# Reading an exposed strand: a minibinder against acetolactate synthase

A methionine sits near the middle of this target site, on a strand whose edge is open to a partner. It is greasy and flexible, its strand neighbours are mostly polar or charged, and a binder has to deal with both kinds of chemistry at once.

The target is a chain, possibly a single domain, of bacterial acetolactate synthase, an enzyme of branched-chain amino acid synthesis. The binder is a 92-residue minibinder. Every structure and every binding effect described here is a computed prediction; nothing has been measured.

Target sequence: MNPHTLAQPAFAQHTLHIHAQPRPEVMERVLRVVRHRGFNLCALNMEQDCQQLRITVTVESVRPIQQLWSQLVKLVDVSRVDALEQQPRIRA

Starting binder sequence: GFFIELKKLSITFHRPGDNGFLLHPRIRIRYSNGKKTTEYEYEFYYYVKVDKKKKDKKDIQEELEKIIKKIIKLFFKIKELIKKFLKKLQKQ

This is the structural model for those sequences.
Amino acid sequence: MNPHTLAQPAFAQHTLHIHAQPRPEVMERVLRVVRHRGFNLCALNMEQDCQQLRITVTVESVRPIQQLWSQLVKLVDVSRVDALEQQPRIRA
Amino acid sequence: GFFIELKKLSITFHRPGDNGFLLHPRIRIRYSNGKKTTEYEYEFYYYVKVDKKKKDKKDIQEELEKIIKKIIKLFFKIKELIKKFLKKLQKQ
Repeated sequence: MNPHTLAQPAFAQHTLHIHAQPRPEVMERVLRVVRHRGFNLCALNMEQDCQQLRITVTVESVRPIQQLWSQLVKLVDVSRVDALEQQPRIRA
Repeated sequence: GFFIELKKLSITFHRPGDNGFLLHPRIRIRYSNGKKTTEYEYEFYYYVKVDKKKKDKKDIQEELEKIIKKIIKLFFKIKELIKKFLKKLQKQ
């Protein structure tokens, strides 16, 4: 459990795993959607495996995560978005 | 063979007040000298001062997005430079 989650009074944190083409424009579009849909960005990770970009975003909002998920799956160069409800641990 | 690969970019941020945020980027590098493959993680701290004119939470997130965009572009540029360097060494 992340210590910051102990002090979250009104917002749930959600983690989305985004599988995409390894282009820098993909992350820009993801961040724009997150902001436009009213979600606060808490953390960001990206990793490249075998010419695929894996993006992990942790966000928080009073809005349902499905509103963000549905817009992200429509993005060009995004092939899949998986949703998890708990924050992943950061590796050393 | 020798290789160097930028594997992961992770960015965490804090908003310690209304006048700025702290970016904590971490990169993971995979290195091989032909005999052993090792992964290293390097971390950086970058404080961003937000102009008092930008009082809205959306304005702060827009500034954050601009900085993240620049970091991501640099990350991909360095990956490309490493590929060119390695091709020179390996005649590929």

That methionine is the target's M46. In the starting design, the binder's first strand runs along the target strand from L41 to Q48, and the backbones of binder residues K7, L9 and I11 pair with those of Q48, M46 and L44. The binder's long helix covers the target's helix, where its acids E62 and E65 meet the target's R35 and its K69 meets the target's E28. Further along, binder residues I72, F75 and F76 gather around the target's P24 and M46.

Each variant below is compared with the incumbent, the best design so far. All of them carry more than one substitution, so shared credit or blame is the rule.

## Across from N45, E47 and R35

The first variant combines S10->R on the binder's first strand with E62->L on its helix. S10 hydrogen-bonds to the target's N45, while E62 packs on the target's R35 and forms a salt bridge with it.

Predicted binding is improved, so R10 and L62 are carried forward in a new incumbent. R10 keeps the hydrogen bond to N45 and adds a salt bridge to the target's E47. L62 still packs on R35 but gives up its charge pairing there. The new pairing of opposite charges at E47 probably contributes, though the two substitutions are not separated.

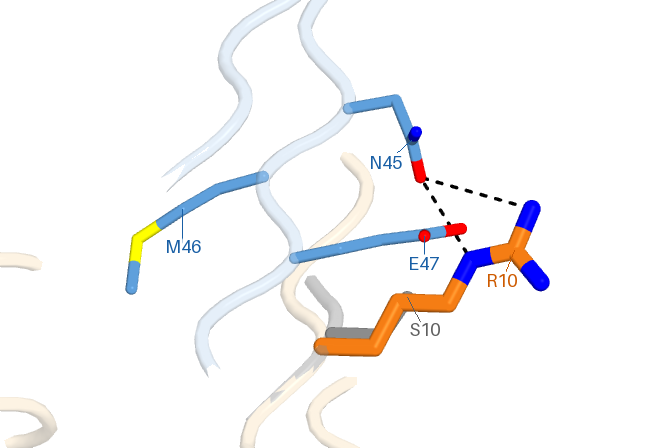
S10->R in close-up, with the old side chain in gray, the new one in orange and the target's N45, M46 and E47 in blue. Dashes in these pictures mark polar contacts in a single prediction; some don't hold up in repeat predictions, and the text doesn't count them.

## The corner at P24 and M46

Next come K57->N, at the start of the binder's helix, and I72->Y, further along it. K57 makes a salt bridge with the target's E60. I72 packs on the target's P24, M27 and M46.

This pair is predicted to diminish binding, and the incumbent stays. N57 now rests on the target's N40, and Y72 hydrogen-bonds to the backbone of R23 while packing on R23, P24 and M46. Contact with M27 is gone. Tyrosine is bulkier and more polar than isoleucine, which may suit this greasy spot less well, but the lost salt bridge at E60 could matter too.

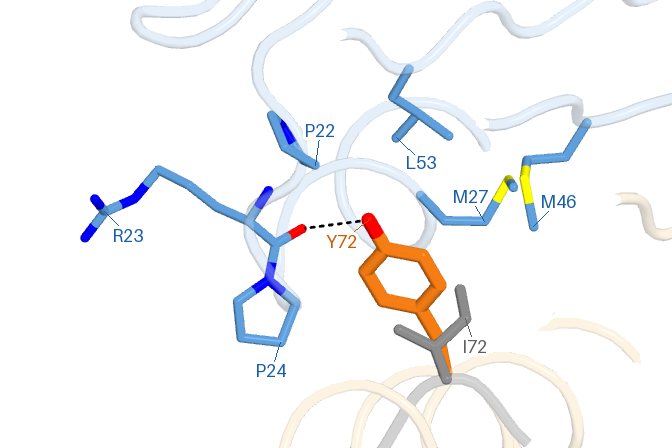
I72->Y in close-up, with the target's P22, R23, P24, M27, M46 and L53.

Another variant joins T12->Q on the strand with F76->E on the helix. T12 packs on the target's N45, and F76 lies against R23, P24 and Q48.

Predicted binding is greatly reduced, and neither substitution is kept. E76 holds on to P24 alone, and Q12 has only a slight contact with C42. The strand pairing also rearranges: binder residues L6 and K7 now pair with Q48 in place of L9, and R10 loses its hydrogen bond to N45 and its packing on E47. Swapping a large aromatic ring for a charged side chain likely weakens the greasy packing at this corner.

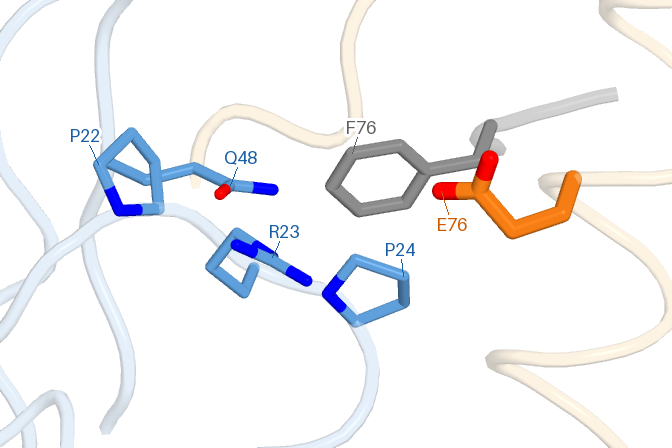
F76->E in close-up, with the target's P22, R23, P24 and Q48.

## Along the strand, from Q48 back to C42

Two substitutions fall at the beginning of the binder's first strand: E5->N and K7->Y. In the incumbent, E5 just reaches the target's C50, and K7 has only faint contact with Q48, D49 and C50.

The combination is expected to hurt, and the incumbent is unchanged. Y7 gains backbone pairing with Q48, and N5 has no lasting contact. Elsewhere, the binder's K57 loses its salt bridge with E60 and F76 loses its packing on R23. These changes lie away from the substituted residues, and the contacts don't show clearly why they follow.

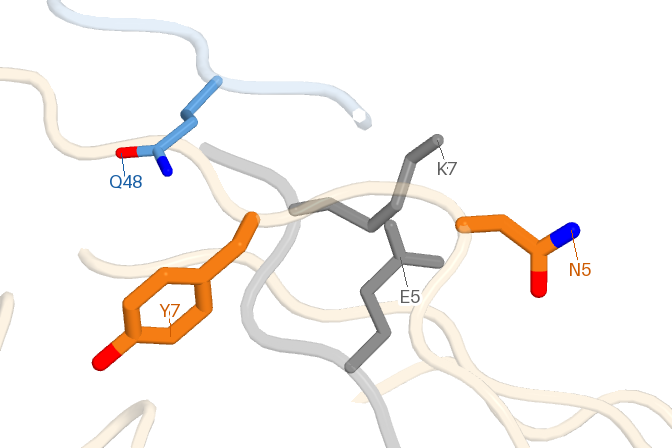
K7->Y and E5->N in close-up, with the target's Q48.

Farther along the same strand, F13->R is paired with K57->A on the helix. F13 packs on the target's L41, C42, A43 and L44, and its backbone pairs with that of L44. K57 still holds its salt bridge with E60.

The variant is predicted to bind much less well, and the incumbent stands. The whole binder shifts in the model. R13 is left with a slight touch on C42, A57 reaches nothing steadily, and R10 again loses its hydrogen bond to N45 and its packing on E47. A charged arginine is probably a poor replacement for phenylalanine against these largely nonpolar residues, although the loss of K57's charge is mixed into the result.

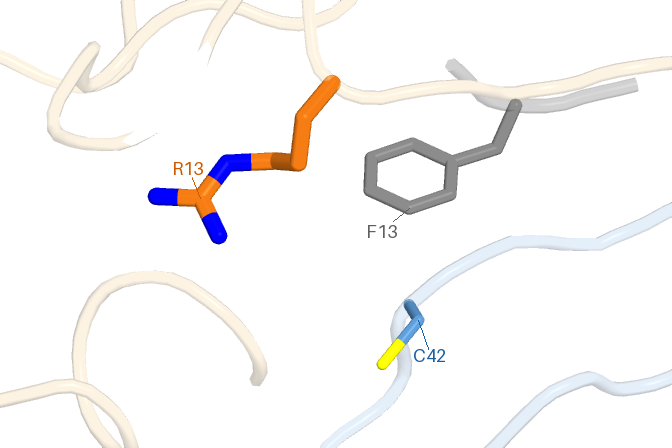
F13->R in close-up, with the target's C42.

## Where the helix meets N40, L41 and L31

Three substitutions on the binder's helix come together here: K57->N, Q61->I and I68->V. K57 has its salt bridge with the target's E60. Q61 packs on L41 and hydrogen-bonds to its backbone, and I68 packs on L31.

Predicted binding is improved, and N57, I61 and V68 all join the incumbent. N57 hydrogen-bonds to N40 and to the backbone of L41. I61 packs on L31, R35 and L41, while V68 covers M27 as well as L31. The binder's T12 now hydrogen-bonds to N45, although K69 loses its salt bridge with E28. More nonpolar surface against L31 and L41 is a plausible reason, with no way to rank the three substitutions.

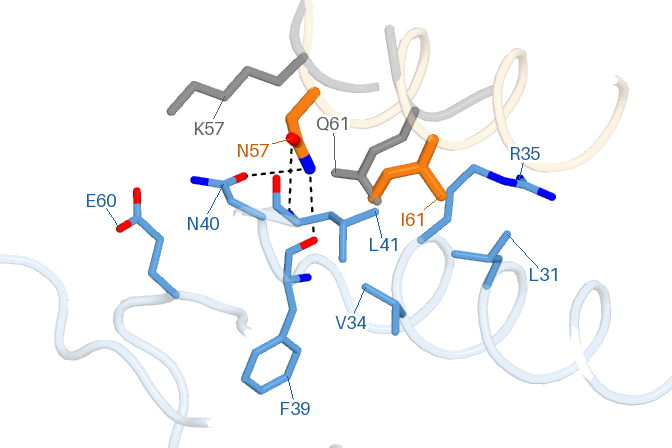
Q61->I and K57->N in close-up, with the target's L31, V34, R35, F39, N40, L41 and E60.

## N45 and P24 at the same time

Tyrosine returns at position 72 in a variant that pairs I72->Y with T12->N. T12 hydrogen-bonds to the target's N45, and I72 packs on P24, M27 and M46.

This variant is predicted to bind less well than the incumbent, which is retained. N12 finds no steady partner, and Y72 keeps P24 but loses both methionines. The binder's R10 no longer packs on E47, nor F76 on Q48. The loss of nonpolar contact with M27 and M46 may be part of the cause, alongside the lost hydrogen bond at N45.

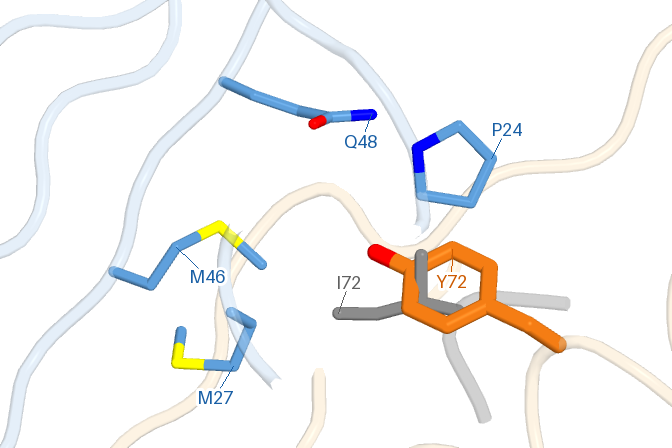
I72->Y in close-up, with the target's P24, M27, M46 and Q48.

## M46 on one side, R35 on the other

The next variant carries L9->S, E65->L and K79->L. L9 packs on the target's M46, and its backbone pairs with that of Q48. E65 packs on L31 and R32 and forms a salt bridge with R35. K79 has at most a slight contact with C50.

Predicted binding falls by a large margin, and the incumbent remains. The model does not settle on a trustworthy placement, so the new contacts can't be read. Two losses are plausible contributors: the greasy cover on M46 and the negative charge facing R35.

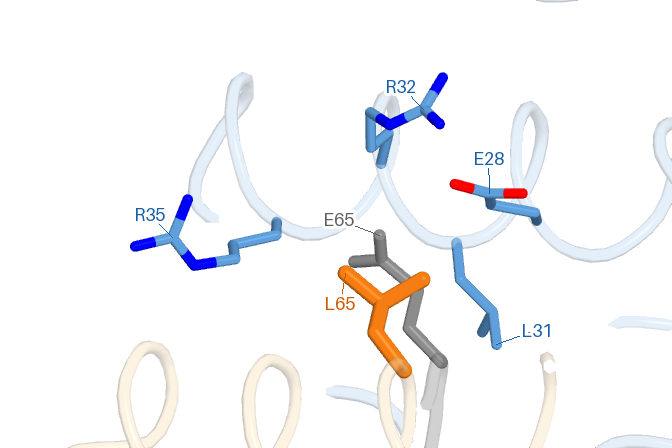
E65->L in close-up, with the target's E28, L31, R32 and R35.

Position 9 changes again in L9->T, this time with its strand neighbour I11->Y. L9 has the same contacts as before; I11 packs on M46 and pairs with it through the backbone.

The pair is expected to hurt binding badly, and neither substitution is adopted. The binder shifts, and T9 and Y11 both end up without steady target contact. R10's packing on E47, T12's hydrogen bond to N45 and F13's packing on L41 disappear as well. Threonine is smaller and more polar than leucine, which probably makes it a weaker partner for M46, but Y11 may be just as much to blame.

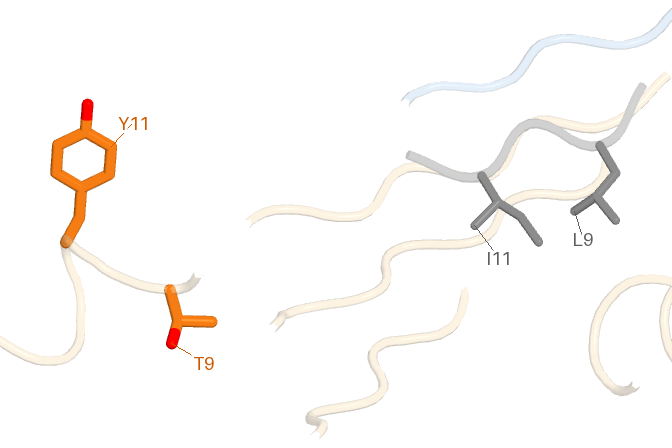
L9->T and I11->Y in close-up, where no target residue is close enough to be drawn.

In another variant, L9->E is combined with E65->D and I72->T. The old residues are those already met: L9 on M46, E65 beside R32 and R35, and I72 among P24, M27 and M46.

Predicted binding is again strongly reduced, leaving the incumbent in place. No reliable arrangement emerges from the model, so the effects cannot be assigned to particular contacts. A charged glutamate opposite M46 is an unpromising exchange, while aspartate keeps the charge of E65 on a shorter side chain.

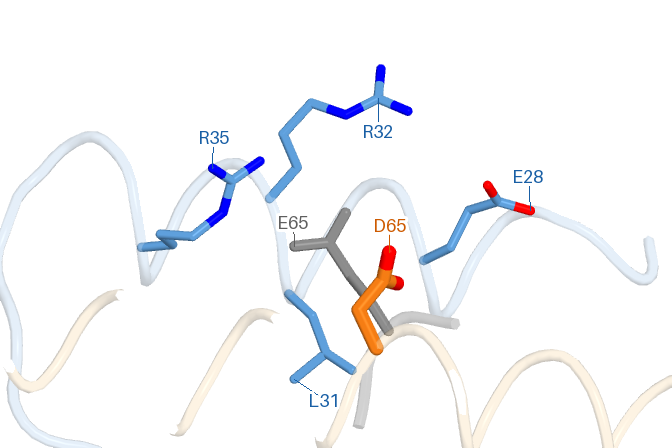
E65->D in close-up, with the target's E28, L31, R32 and R35.

## The aromatic at P24, and L44 across the strand

F76->E reappears, now with L6->E on the strand. F76 packs on the target's P24 and Q48; L6 has no steady target contact.

Binding is predicted to be reduced, and the incumbent holds. E76 only grazes P24 and Q48, E6 remains without a partner, and the binder's K69 stops packing on E28. Losing the aromatic surface at P24 is the likelier cause, since position 6 has no contact to lose.

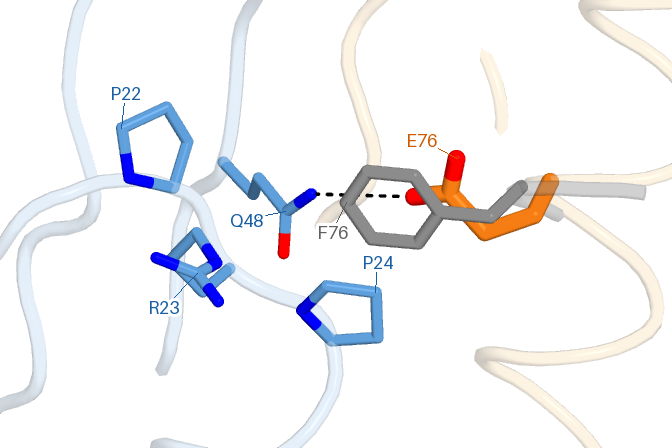
F76->E in close-up, with the target's P22, R23, P24 and Q48.

A further variant keeps the chemistry closer to the original: F13->L, F76->W and K79->R. F13 packs on L41, C42, A43 and L44 and pairs with L44 through the backbone. F76 covers P24 and Q48, and K79 is near C50 with little real contact.

Predicted binding is essentially unchanged, so the incumbent is not replaced. L13 keeps its backbone pairing but packs only on L44. W76 adds P22 to its contacts, and the binder's F21 moves onto L41, while L64 loses L31. The gains and losses may roughly offset each other.

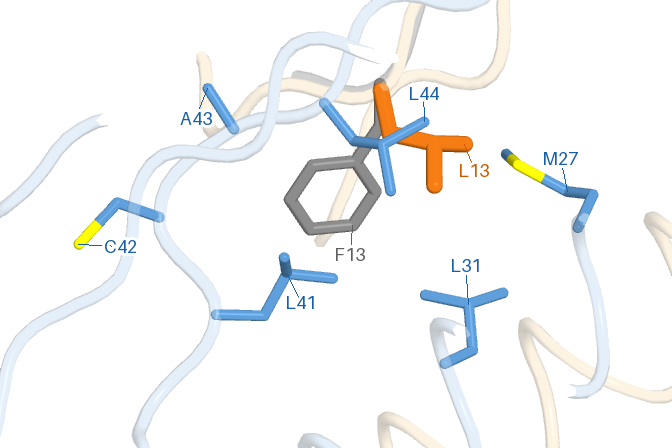
F13->L in close-up, with the target's M27, L31, L41, C42, A43 and L44.

## Polar side chains near N45 and M46

T12->N comes back with a different partner, I72->Q. T12 has its hydrogen bond to the target's N45, and I72 its packing on P24, M27 and M46.

This combination is predicted to diminish binding severely, and the incumbent stays as it is. N12 is barely in touch with L44 and N45. Q72 hydrogen-bonds to Q48 and still packs on P24, but it leaves M27 and M46. That one hydrogen bond probably doesn't repay the lost nonpolar packing. The same T12->N alongside tyrosine gives a smaller predicted loss, which suggests that glutamine suits position 72 even less.

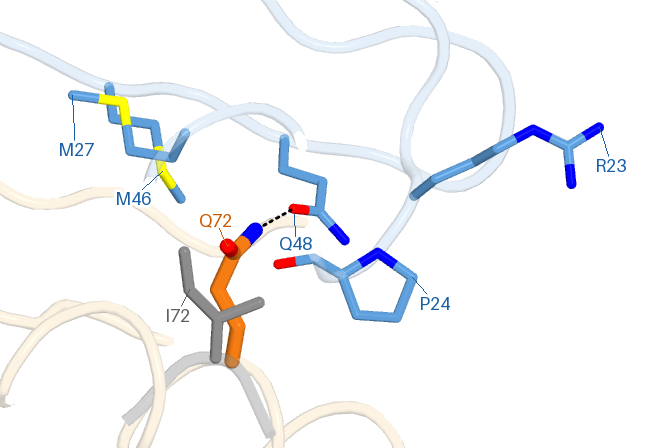
I72->Q in close-up, with the target's R23, P24, M27, M46 and Q48.

Back on the strand, L9->Q and I11->F change together. L9 packs on M46 and pairs with Q48; I11 packs on M46 and pairs with it.

Predicted binding drops sharply, and both old residues stay. Yet the backbone pairing survives at both positions, and F11 still packs on M46. Q9, however, packs on Q48 instead of M46, and T12 loses its hydrogen bond to N45. Intact pairing evidently isn't enough in the model; the polar side chain at position 9 may be what costs most.

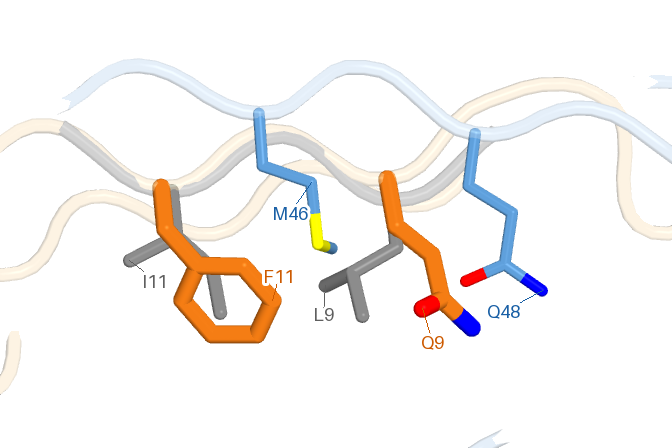
I11->F and L9->Q in close-up, with the target's M46 and Q48.

## Between L44 and the target's helix

F13->L is seen once more, now with K79->I and with F76 left alone. F13 packs on the target's L41, C42, A43 and L44, with backbone pairing to L44, and K79 hardly meets C50.

Predicted binding is improved, and L13 and I79 enter the incumbent. L13 packs on M27, L31 and L44 and keeps its backbone pairing. The binder's I11 also reaches M27, and F21 takes up packing on L41. In exchange, I72 gives up M27 and M46. The smaller leucine may fit better between strand and helix, but I79 touches nothing steadily, so its share is unclear.

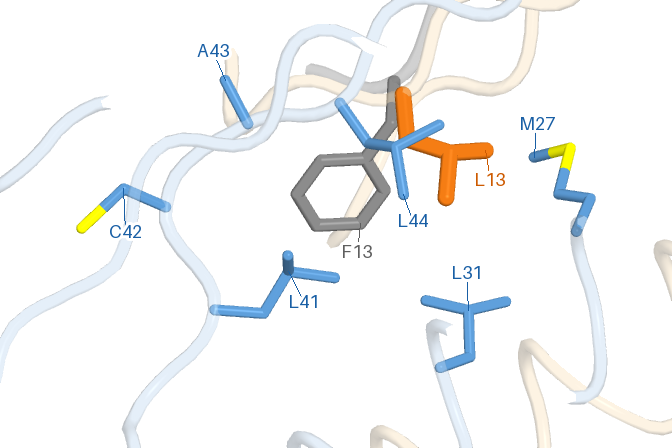
F13->L in close-up, with the target's M27, L31, L41, C42, A43 and L44.

Just past the strand, R15->L is joined by D59->A on the helix. R15 has only slight contact with the target's L41 and C42, and D59 has none that lasts.

The variant is predicted to bind far less well, so R15 and D59 remain. Oddly, L15 gains packing on L41 and C42 as well as backbone pairing with C42. Meanwhile, I11 loses M27, and L13 loses both M27 and L31. Those losses fit the direction of the result, but the contacts don't fully explain its size.

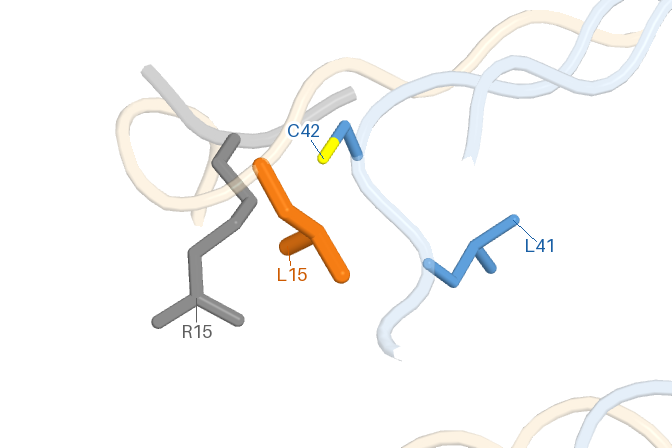
R15->L in close-up, with the target's L41 and C42.

## E47 and P24

K8->I on the strand is paired with I72->Y on the helix. K8 packs on the target's E47 and forms a salt bridge with it, and I72 now packs on P24 alone.

Predicted binding is reduced, and the incumbent is kept. I8 gains a backbone hydrogen bond to Q48 but leaves E47 behind. Y72 still packs on P24, while L9 loses its packing on M46. Removing a positive charge opposite E47 is a likely contributor, with Y72 again sharing the blame.

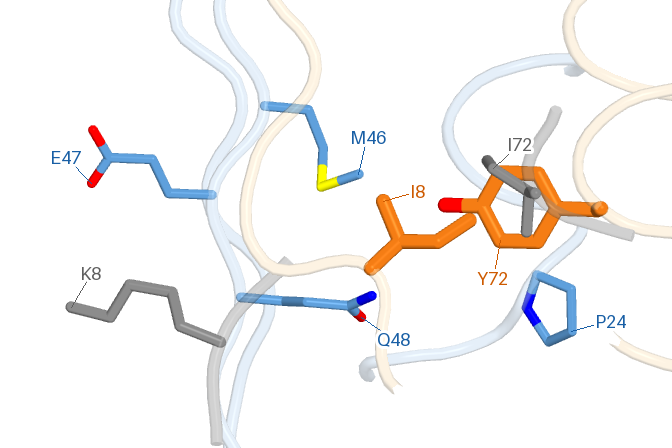
I72->Y and K8->I in close-up, with the target's P24, M46, E47 and Q48.

## The final design

That was the last variant, so the incumbent with L13 and I79 is the overall best. It differs from the starting design by S10->R, F13->L, K57->N, Q61->I, E62->L, I68->V and K79->I, and its predicted binding is far better than the start's.

Final binder sequence: GFFIELKKLRITLHRPGDNGFLLHPRIRIRYSNGKKTTEYEYEFYYYVKVDKKKKDNKDIILELEKIVKKIIKLFFKIIELIKKFLKKLQKQ

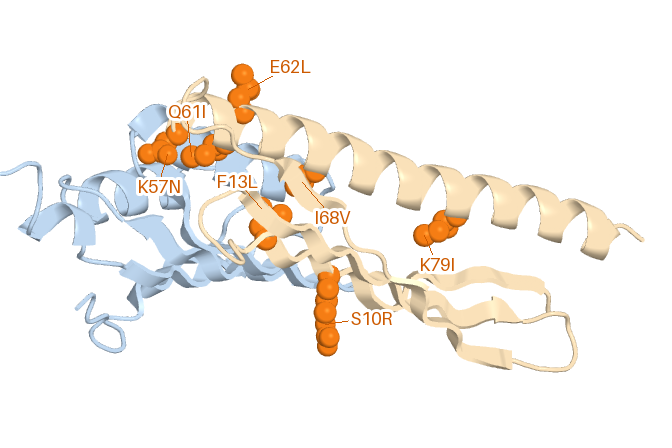
The whole final complex, with the target in pale blue, the binder in pale orange and the side chains that differ from the start as orange spheres.

## What this target wants from a binder

The predictions favor a strand that pairs with the target from L44 to Q48 and alternates its chemistry. Binder positions 9 and 11 face M46 and favor leucine and isoleucine. Every variant that changes position 9 to a polar or charged residue does much worse, though always with other substitutions present. Tyrosine and phenylalanine at position 11 appear only in such variants, so their own cost is unknown.

Positions 8 and 10 favor positive charge opposite E47. T12 is best left alone, since asparagine and glutamine there occur only in losing combinations. Position 13 accepts leucine near L44, M27 and L31, while arginine there comes with a large predicted loss.

On the helix, the model favors nonpolar side chains at positions 61 and 68 against L31 and its neighbours, asparagine at 57 near N40, and glutamate at 65 facing R32 and R35. Position 72 favors isoleucine beside P24: tyrosine is in losing variants each time, and glutamine looks worse still. Position 76 favors an aromatic, with tryptophan appearing tolerable and glutamate best avoided.

The broad advice is to keep greasy side chains on M46, P24 and L31, place opposite charges at E47 and R35, and not trade either for an isolated new hydrogen bond. Because substitutions always came in groups, these remain leanings of the predictions, and single changes would be the way to test them.